Substitutions in a nanobody against a head vertex assembly chaperone

Target, the head vertex assembly chaperone from unclassified Straboviridae (possibly one domain of it): MTDKISKDQEIIKQAMSNVIQEMLIMLPDNTSHLVYILSLDMTSKGLKVEFNTLSEDRRDELAVHVEKCIMAQLEEITPKPKGIKKWLKLF

Starting nanobody, numbered sequentially along the chain: EVQLVESGGGLVQAGDSLRLSCTASGRTFGIAYAAWFRQAPGKEREFVSVIYWSTGSTDYADSVRGRFSISADSAKNTVYLQMNSLKPEDTAVYYCAVRLREPGNTYYIGEDADHWGQGTQVTVSS

All structures and binding effects described here were predicted by computation, and none was measured.

1. On a quick pass, I109R seemed to hurt predicted binding. In the binder's CDR3, I109 had rested against target L47, V49, E67, I70 and M71. Arginine kept the backbone hydrogen bond to L47 and formed a salt bridge with E67, but gave up most of that packing, while binder R99 lost its own bridge to E67. A charged group probably suited this largely nonpolar patch poorly, and the starting design was retained.

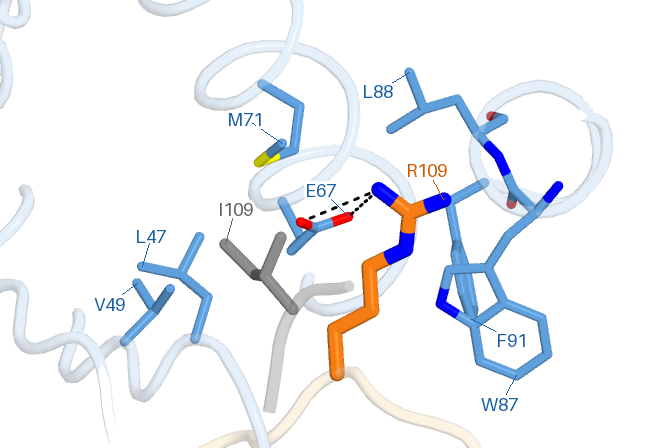
I109R, with the old side chain gray, the new one orange, and target residues including L47, V49, E67 and F91 blue. Dashes in these pictures mark polar contacts in a single prediction; some don't hold up in repeat predictions, and the text doesn't count them.

2. It seemed that S57T+R99N, placed in the starting design, was very unfavorable to predicted binding. Binder S57 in CDR2 had hydrogen-bonded to target E61, and R99 in CDR3 had paired with target E67. The variant could not be placed reliably on the target, so the contacts gave no explanation. Both substitutions were dropped.

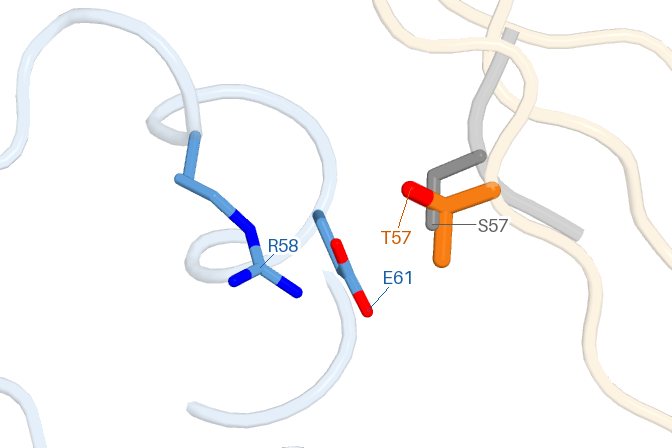
S57T with target R58 and E61.

3. Swapped into the starting design, Y52E+N105Y+Y108F severely impaired modelled binding. Binder Y52 had lain against target D60, E61 and V64, N105 against target R59, and Y108 against target K45, G46 and K48. No dependable complex emerged. Glutamate beside two target acids may have been repelled, although the three effects could not be separated.

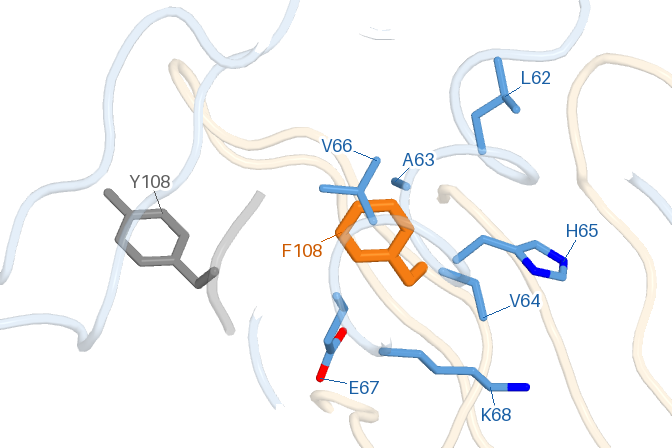
Y108F, overlaid on the earlier pose, with target residues L62 through K68.

4. The binder was altered by R101K+N105Q, and its predicted grip on the target loosened. Binder K101 preserved the salt bridge to target D60, and Q105 still leaned on target R59. Both CDR3 substitutions conserved the chemistry and the partner, so the contacts did not explain the decline.

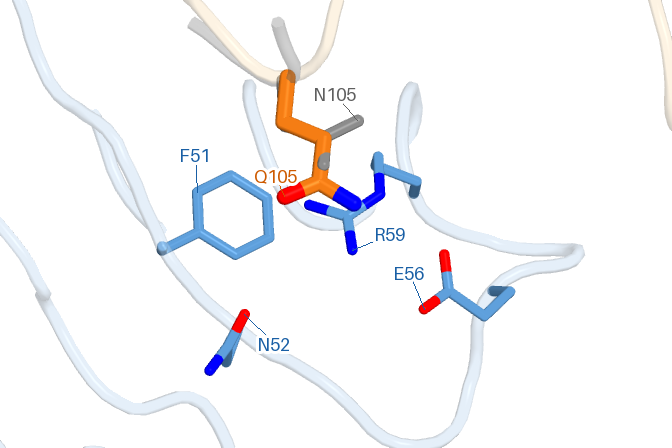
N105Q with target F51, N52, E56 and R59.

5. In this step, S54R+E102W+N105Q rendered the binder less sticky in the prediction. Binder S54 had only grazed target D57 and D60, whereas E102 had formed a salt bridge with target K45 and N105 had met target R59. Tryptophan could not supply that charge pairing, a possible cost, but the variant's position was uncertain. The starting design remained the best design so far.

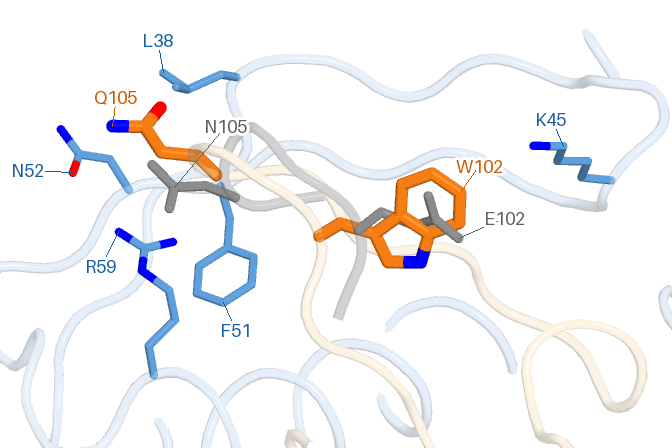
N105Q+E102W with target K45, F51, N52 and R59.

6. A quick look at I109F suggested that it helped predicted binding. Binder F109 kept the backbone hydrogen bond to target L47 and the contacts with V49 and E67, while trading packing against L47, I70 and M71 for A63 and V66. The ring plausibly fitted better between the target's strand and helix while keeping the site nonpolar. I109F was carried forward.

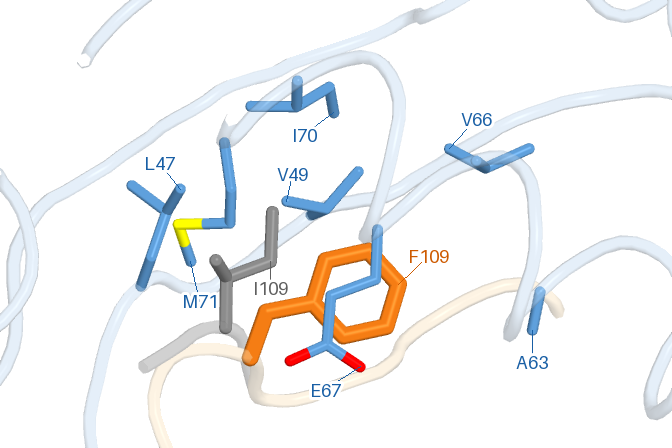
I109F with target L47, V49, A63, V66, E67, I70 and M71.

7. It seemed that R99Y+E111D, placed in the best design so far, was favorable to computed binding. Binder R99 had bridged to target E67, and E111 had brushed target E67 and K89, but neither replacement held a lasting contact. Elsewhere, binder F109 regained packing against target L47, Y107 settled against target D60, and R101 was no longer near the like charge of target R59. The benefit may therefore have been indirect. Both substitutions were kept.

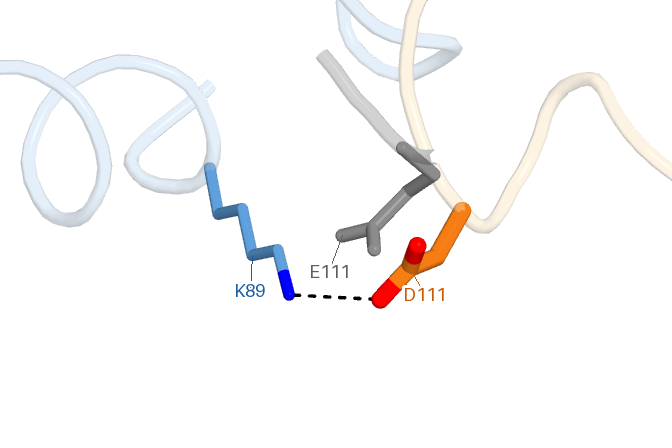
E111D with target K89.

8. Introduced into the best design so far, Y108N+G110R+A113V greatly impaired predicted binding. Binder Y108 had covered target T43, K45 and K48, G110 had lacked a regular partner, and A113 had skimmed target K45. The model found no trustworthy arrangement. Losing the ring or adding positive charge near the target's lysines could each have contributed.

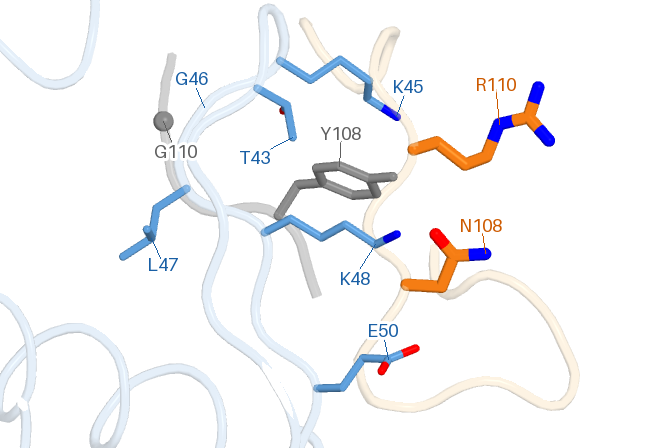
Y108N+G110R, overlaid on the earlier pose, with target T43, K45, L47 and K48.

9. The binder was altered by F109I+D111Y, and its modelled grip loosened sharply. Binder F109 had been nestled among target L47, V49, A63 and E67, while D111 had no persistent contact. The new complex was too uncertain to interpret. Isoleucine had been workable in the starting design, so the size of the loss suggested that the tyrosine, or the combination, also mattered.

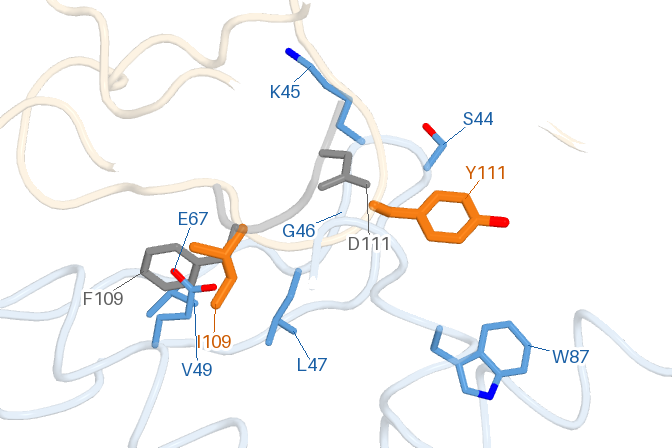
F109I+D111Y with target K45, L47, V49, E67 and W87.

10. Here, Y108N+F109L was predicted to render the binder far less sticky, and no reliable binding position was found. The pair removed adjacent CDR3 rings, one lying along target K45 and K48 and the other reaching target V49 and A63. The smaller side chains probably covered these surfaces less well, though neither was tested alone.

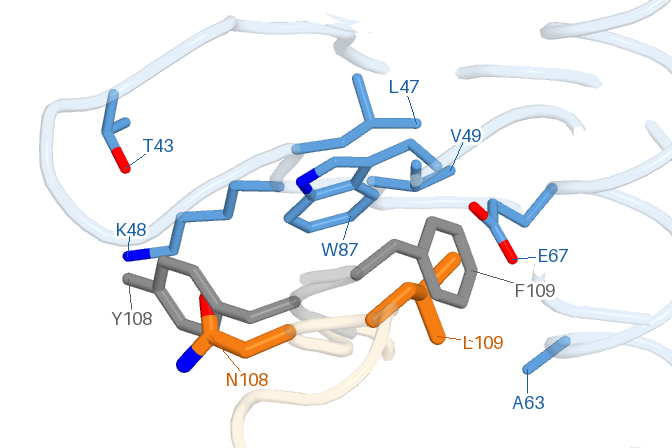
Y108N+F109L with target T43, L47, K48, V49, A63 and E67.

11. On a quick pass, S57A+Y108K seemed to hurt predicted binding badly. Binder position 57 touched target E61 only lightly, before and after. Binder K108 merely grazed target L47 and K48, where tyrosine had packed against T43, K45 and K48. Binder E102 also lost its bridge to target K45, and F109 its packing against target L47 and V49. A lysine among target lysines may have unsettled the loop.

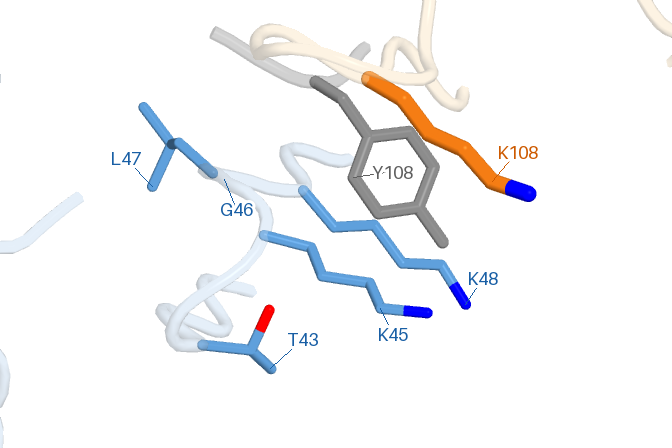
Y108K with target T43, K45, G46, L47 and K48.

12. It appeared that S54T+Y108A, placed in the best design so far, was unfavorable to modelled binding. Binder T54 stayed at the fringe, near target D60. Binder A108 scarcely reached target L47 and K48, and F109 again lost its packing against L47. Because packing disappeared without any added charge, the tyrosine itself was probably useful, although S54T could have shared the cost.

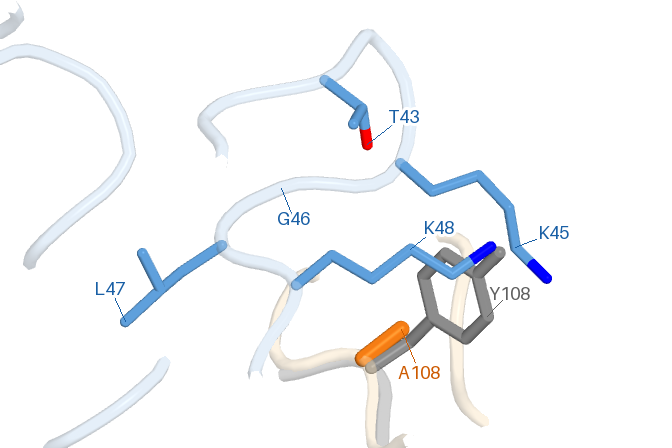
Y108A with target T43, K45, G46, L47 and K48.

13. Swapped into the best design so far, S57R did not appreciably alter predicted binding. The binder's serine had made only glancing contact with target E61. Arginine formed a salt bridge with target D29 and lay against target R58, bringing two positive charges together. Binder Y33, F37 and F47 also gained contact with target W87. Attraction and repulsion may have cancelled, and the substitution was not kept.

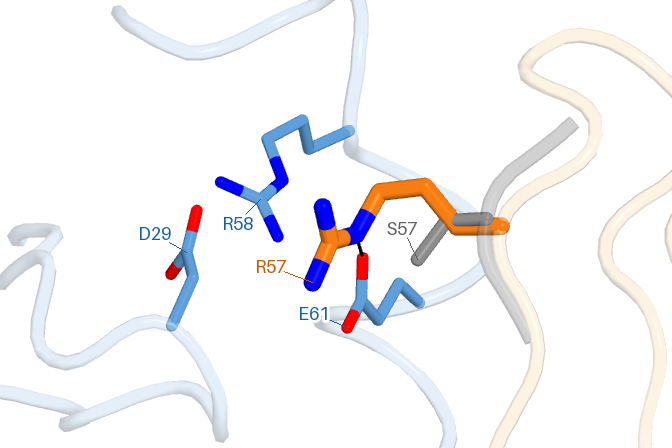
S57R with target D29, R58 and E61.

14. The binder was altered by N105Y+Y107T, and its computed grip became much looser. Binder N105 and Y107 had made backbone hydrogen bonds with target F51 and V49, respectively. N105 had also hydrogen-bonded to target N52 and R59, while Y107 had packed among target F51, R59, D60 and A63 and hydrogen-bonded to D60. The variant had no convincing placement, perhaps because this pairing along the target's strand was disturbed.

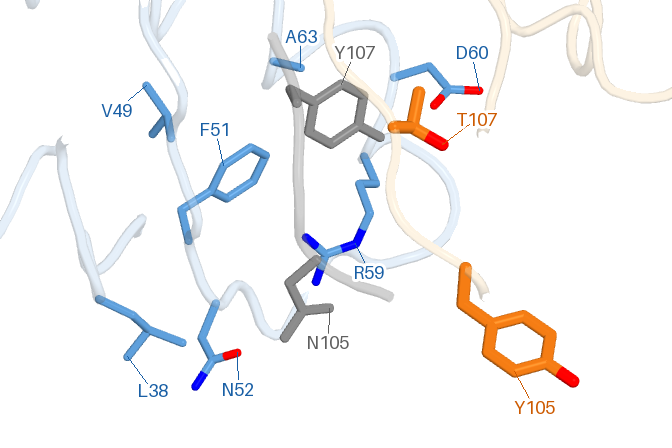
N105Y+Y107T, overlaid on the earlier pose, with target V49, F51, N52, R59, D60 and A63.

15. In this step, A32N+Y52H rendered the binder much less sticky in the model. Binder A32 in CDR1 had sat against target D60, and Y52 in CDR2 had spanned target D60, E61 and V64. Asparagine may have crowded the site, or histidine covered less of the helix, but no reliable structure was available to distinguish these ideas.

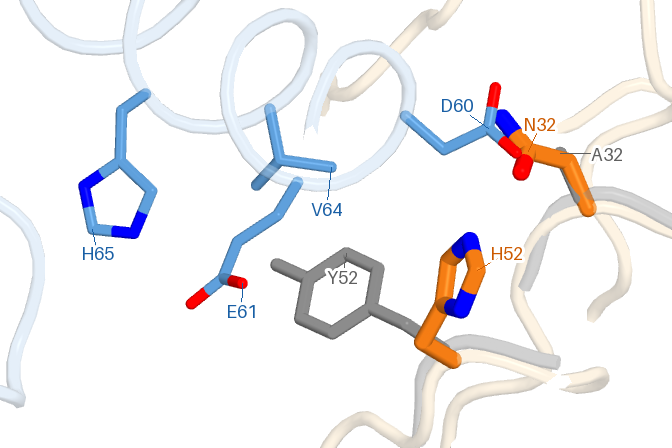
A32N+Y52H, overlaid on the earlier pose, with target D60, E61, V64 and H65.

16. A quick look at Y33F+D112P+D114F suggested that it helped predicted binding. Binder F33 kept the contact with target V64 and added F91. Binder P112 rested on target K45, which aspartate had only brushed, and position 114, previously without a steady partner, reached target L90 and F91. Binder G110 also gained a backbone hydrogen bond with target K45. Broader nonpolar contact was a likely reason, though no single substitution could be credited. All three were carried forward.

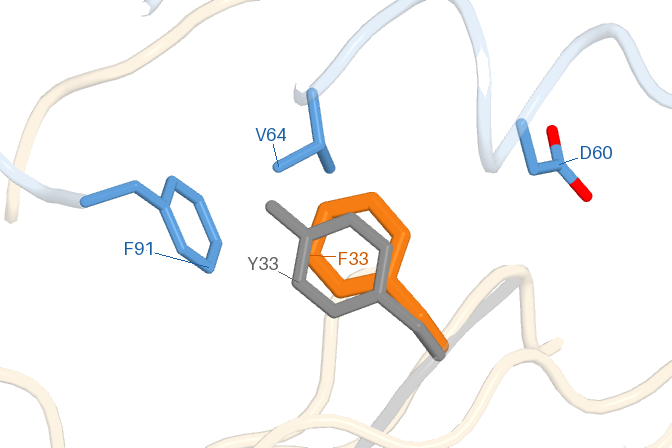
Y33F with target D60, V64 and F91.

17. It seemed that Y107P, placed in the best design so far, was highly unfavorable to predicted binding, leaving no credible complex. Binder Y107 had paired its backbone with target V49, packed against F51, R59, D60 and A63, and hydrogen-bonded to D60. Proline lacks a backbone NH, an aromatic ring and a hydroxyl, so it probably disrupted strand pairing and side-chain contacts together.

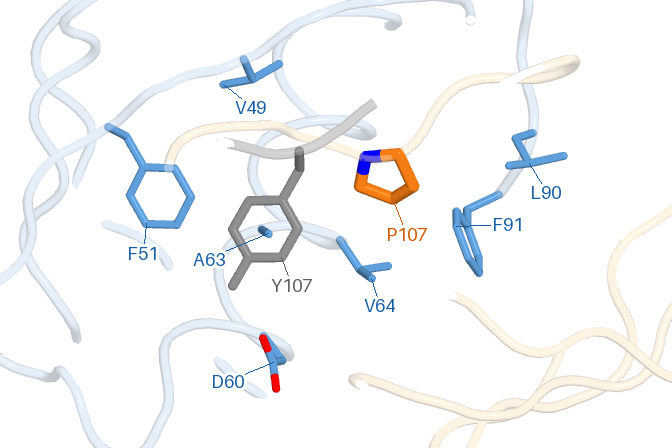
Y107P, overlaid on the earlier pose, with target V49, F51, D60 and A63.

18. Swapped into the best design so far, F33Y+Y52G+S57F left modelled binding about the same. Binder G52 lost the tyrosine's contacts with target D60, E61 and V64, but F57 packed against those same residues, replacing serine's hydrogen bond to E61. Binder Y33 held target V64 but not F91, and the nanobody shifted on the target. One CDR2 ring apparently stood in for another. The set was not adopted.

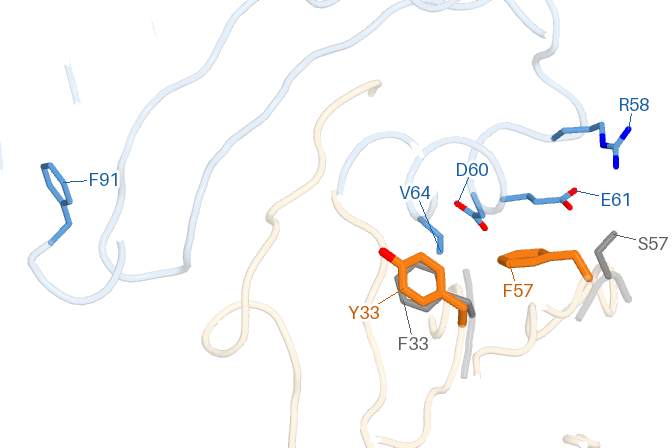
F33Y+S57F with target R58, D60, E61, V64 and F91.

19. Here, Y107G+F109P was predicted to render the binder far less sticky. Binder Y107 and F109 had made backbone hydrogen bonds with target V49 and L47. The variant sat differently, with the backbone of G107 bonded to target W87, and P109 against target W87 and L90. Removing both rings and a backbone NH probably released CDR3 from the strand. The pair was discarded.

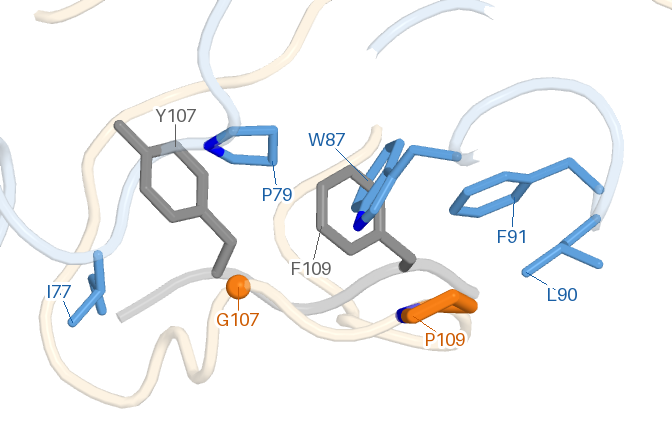
Y107G+F109P, with the earlier binder overlaid on the variant's pose, beside target I77, P79, W87, L90 and F91.

The best design overall came from step 16 and carried Y33F+R99Y+F109 in place of I109, together with E111D+D112P+D114F. It was predicted to bind far better than the starting nanobody, with a confidently modelled interface.

Final sequence: EVQLVESGGGLVQAGDSLRLSCTASGRTFGIAFAAWFRQAPGKEREFVSVIYWSTGSTDYADSVRGRFSISADSAKNTVYLQMNSLKPEDTAVYYCAVYLREPGNTYYFGDPAFHWGQGTQVTVSS

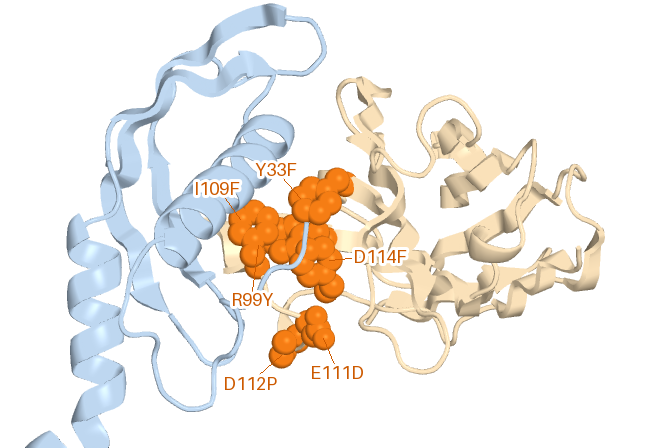
The whole final complex, with the target pale blue, the binder pale orange, and side chains that differ from the start as orange spheres.

Against this target, the predictions favored a CDR3 that paired with the target's backbone, through binder positions 107, 109 and 110 opposite target V49, L47 and K45. They favored aromatic side chains along that stretch: tyrosine at 107 between strand and helix, tyrosine at 108 along the target's lysines, and phenylalanine at 109, which did better than isoleucine, itself better than arginine.

Around this core, the favored binder had a CDR2 ring against target D60, E61 and V64, supplied from position 52 or, in one combination, 57. Its F33 and F114, with framework F37, F47 and W116, formed a nonpolar surface for target L90 and F91, and its P112 met target K45. It also retained a small A32 beside target D60, a polar N105 at target R59, and salt bridges from R101 to target D60 and E102 to target K45.

The predictions argued against proline at binder position 107 and arginine at 109. They also disfavored small or charged residues at 108 and replacing Y52 without a compensating ring, although that evidence came only from combined substitutions. New salt bridges at binder positions 57 and 109 brought no predicted gain, whereas each improvement came with new packing contacts.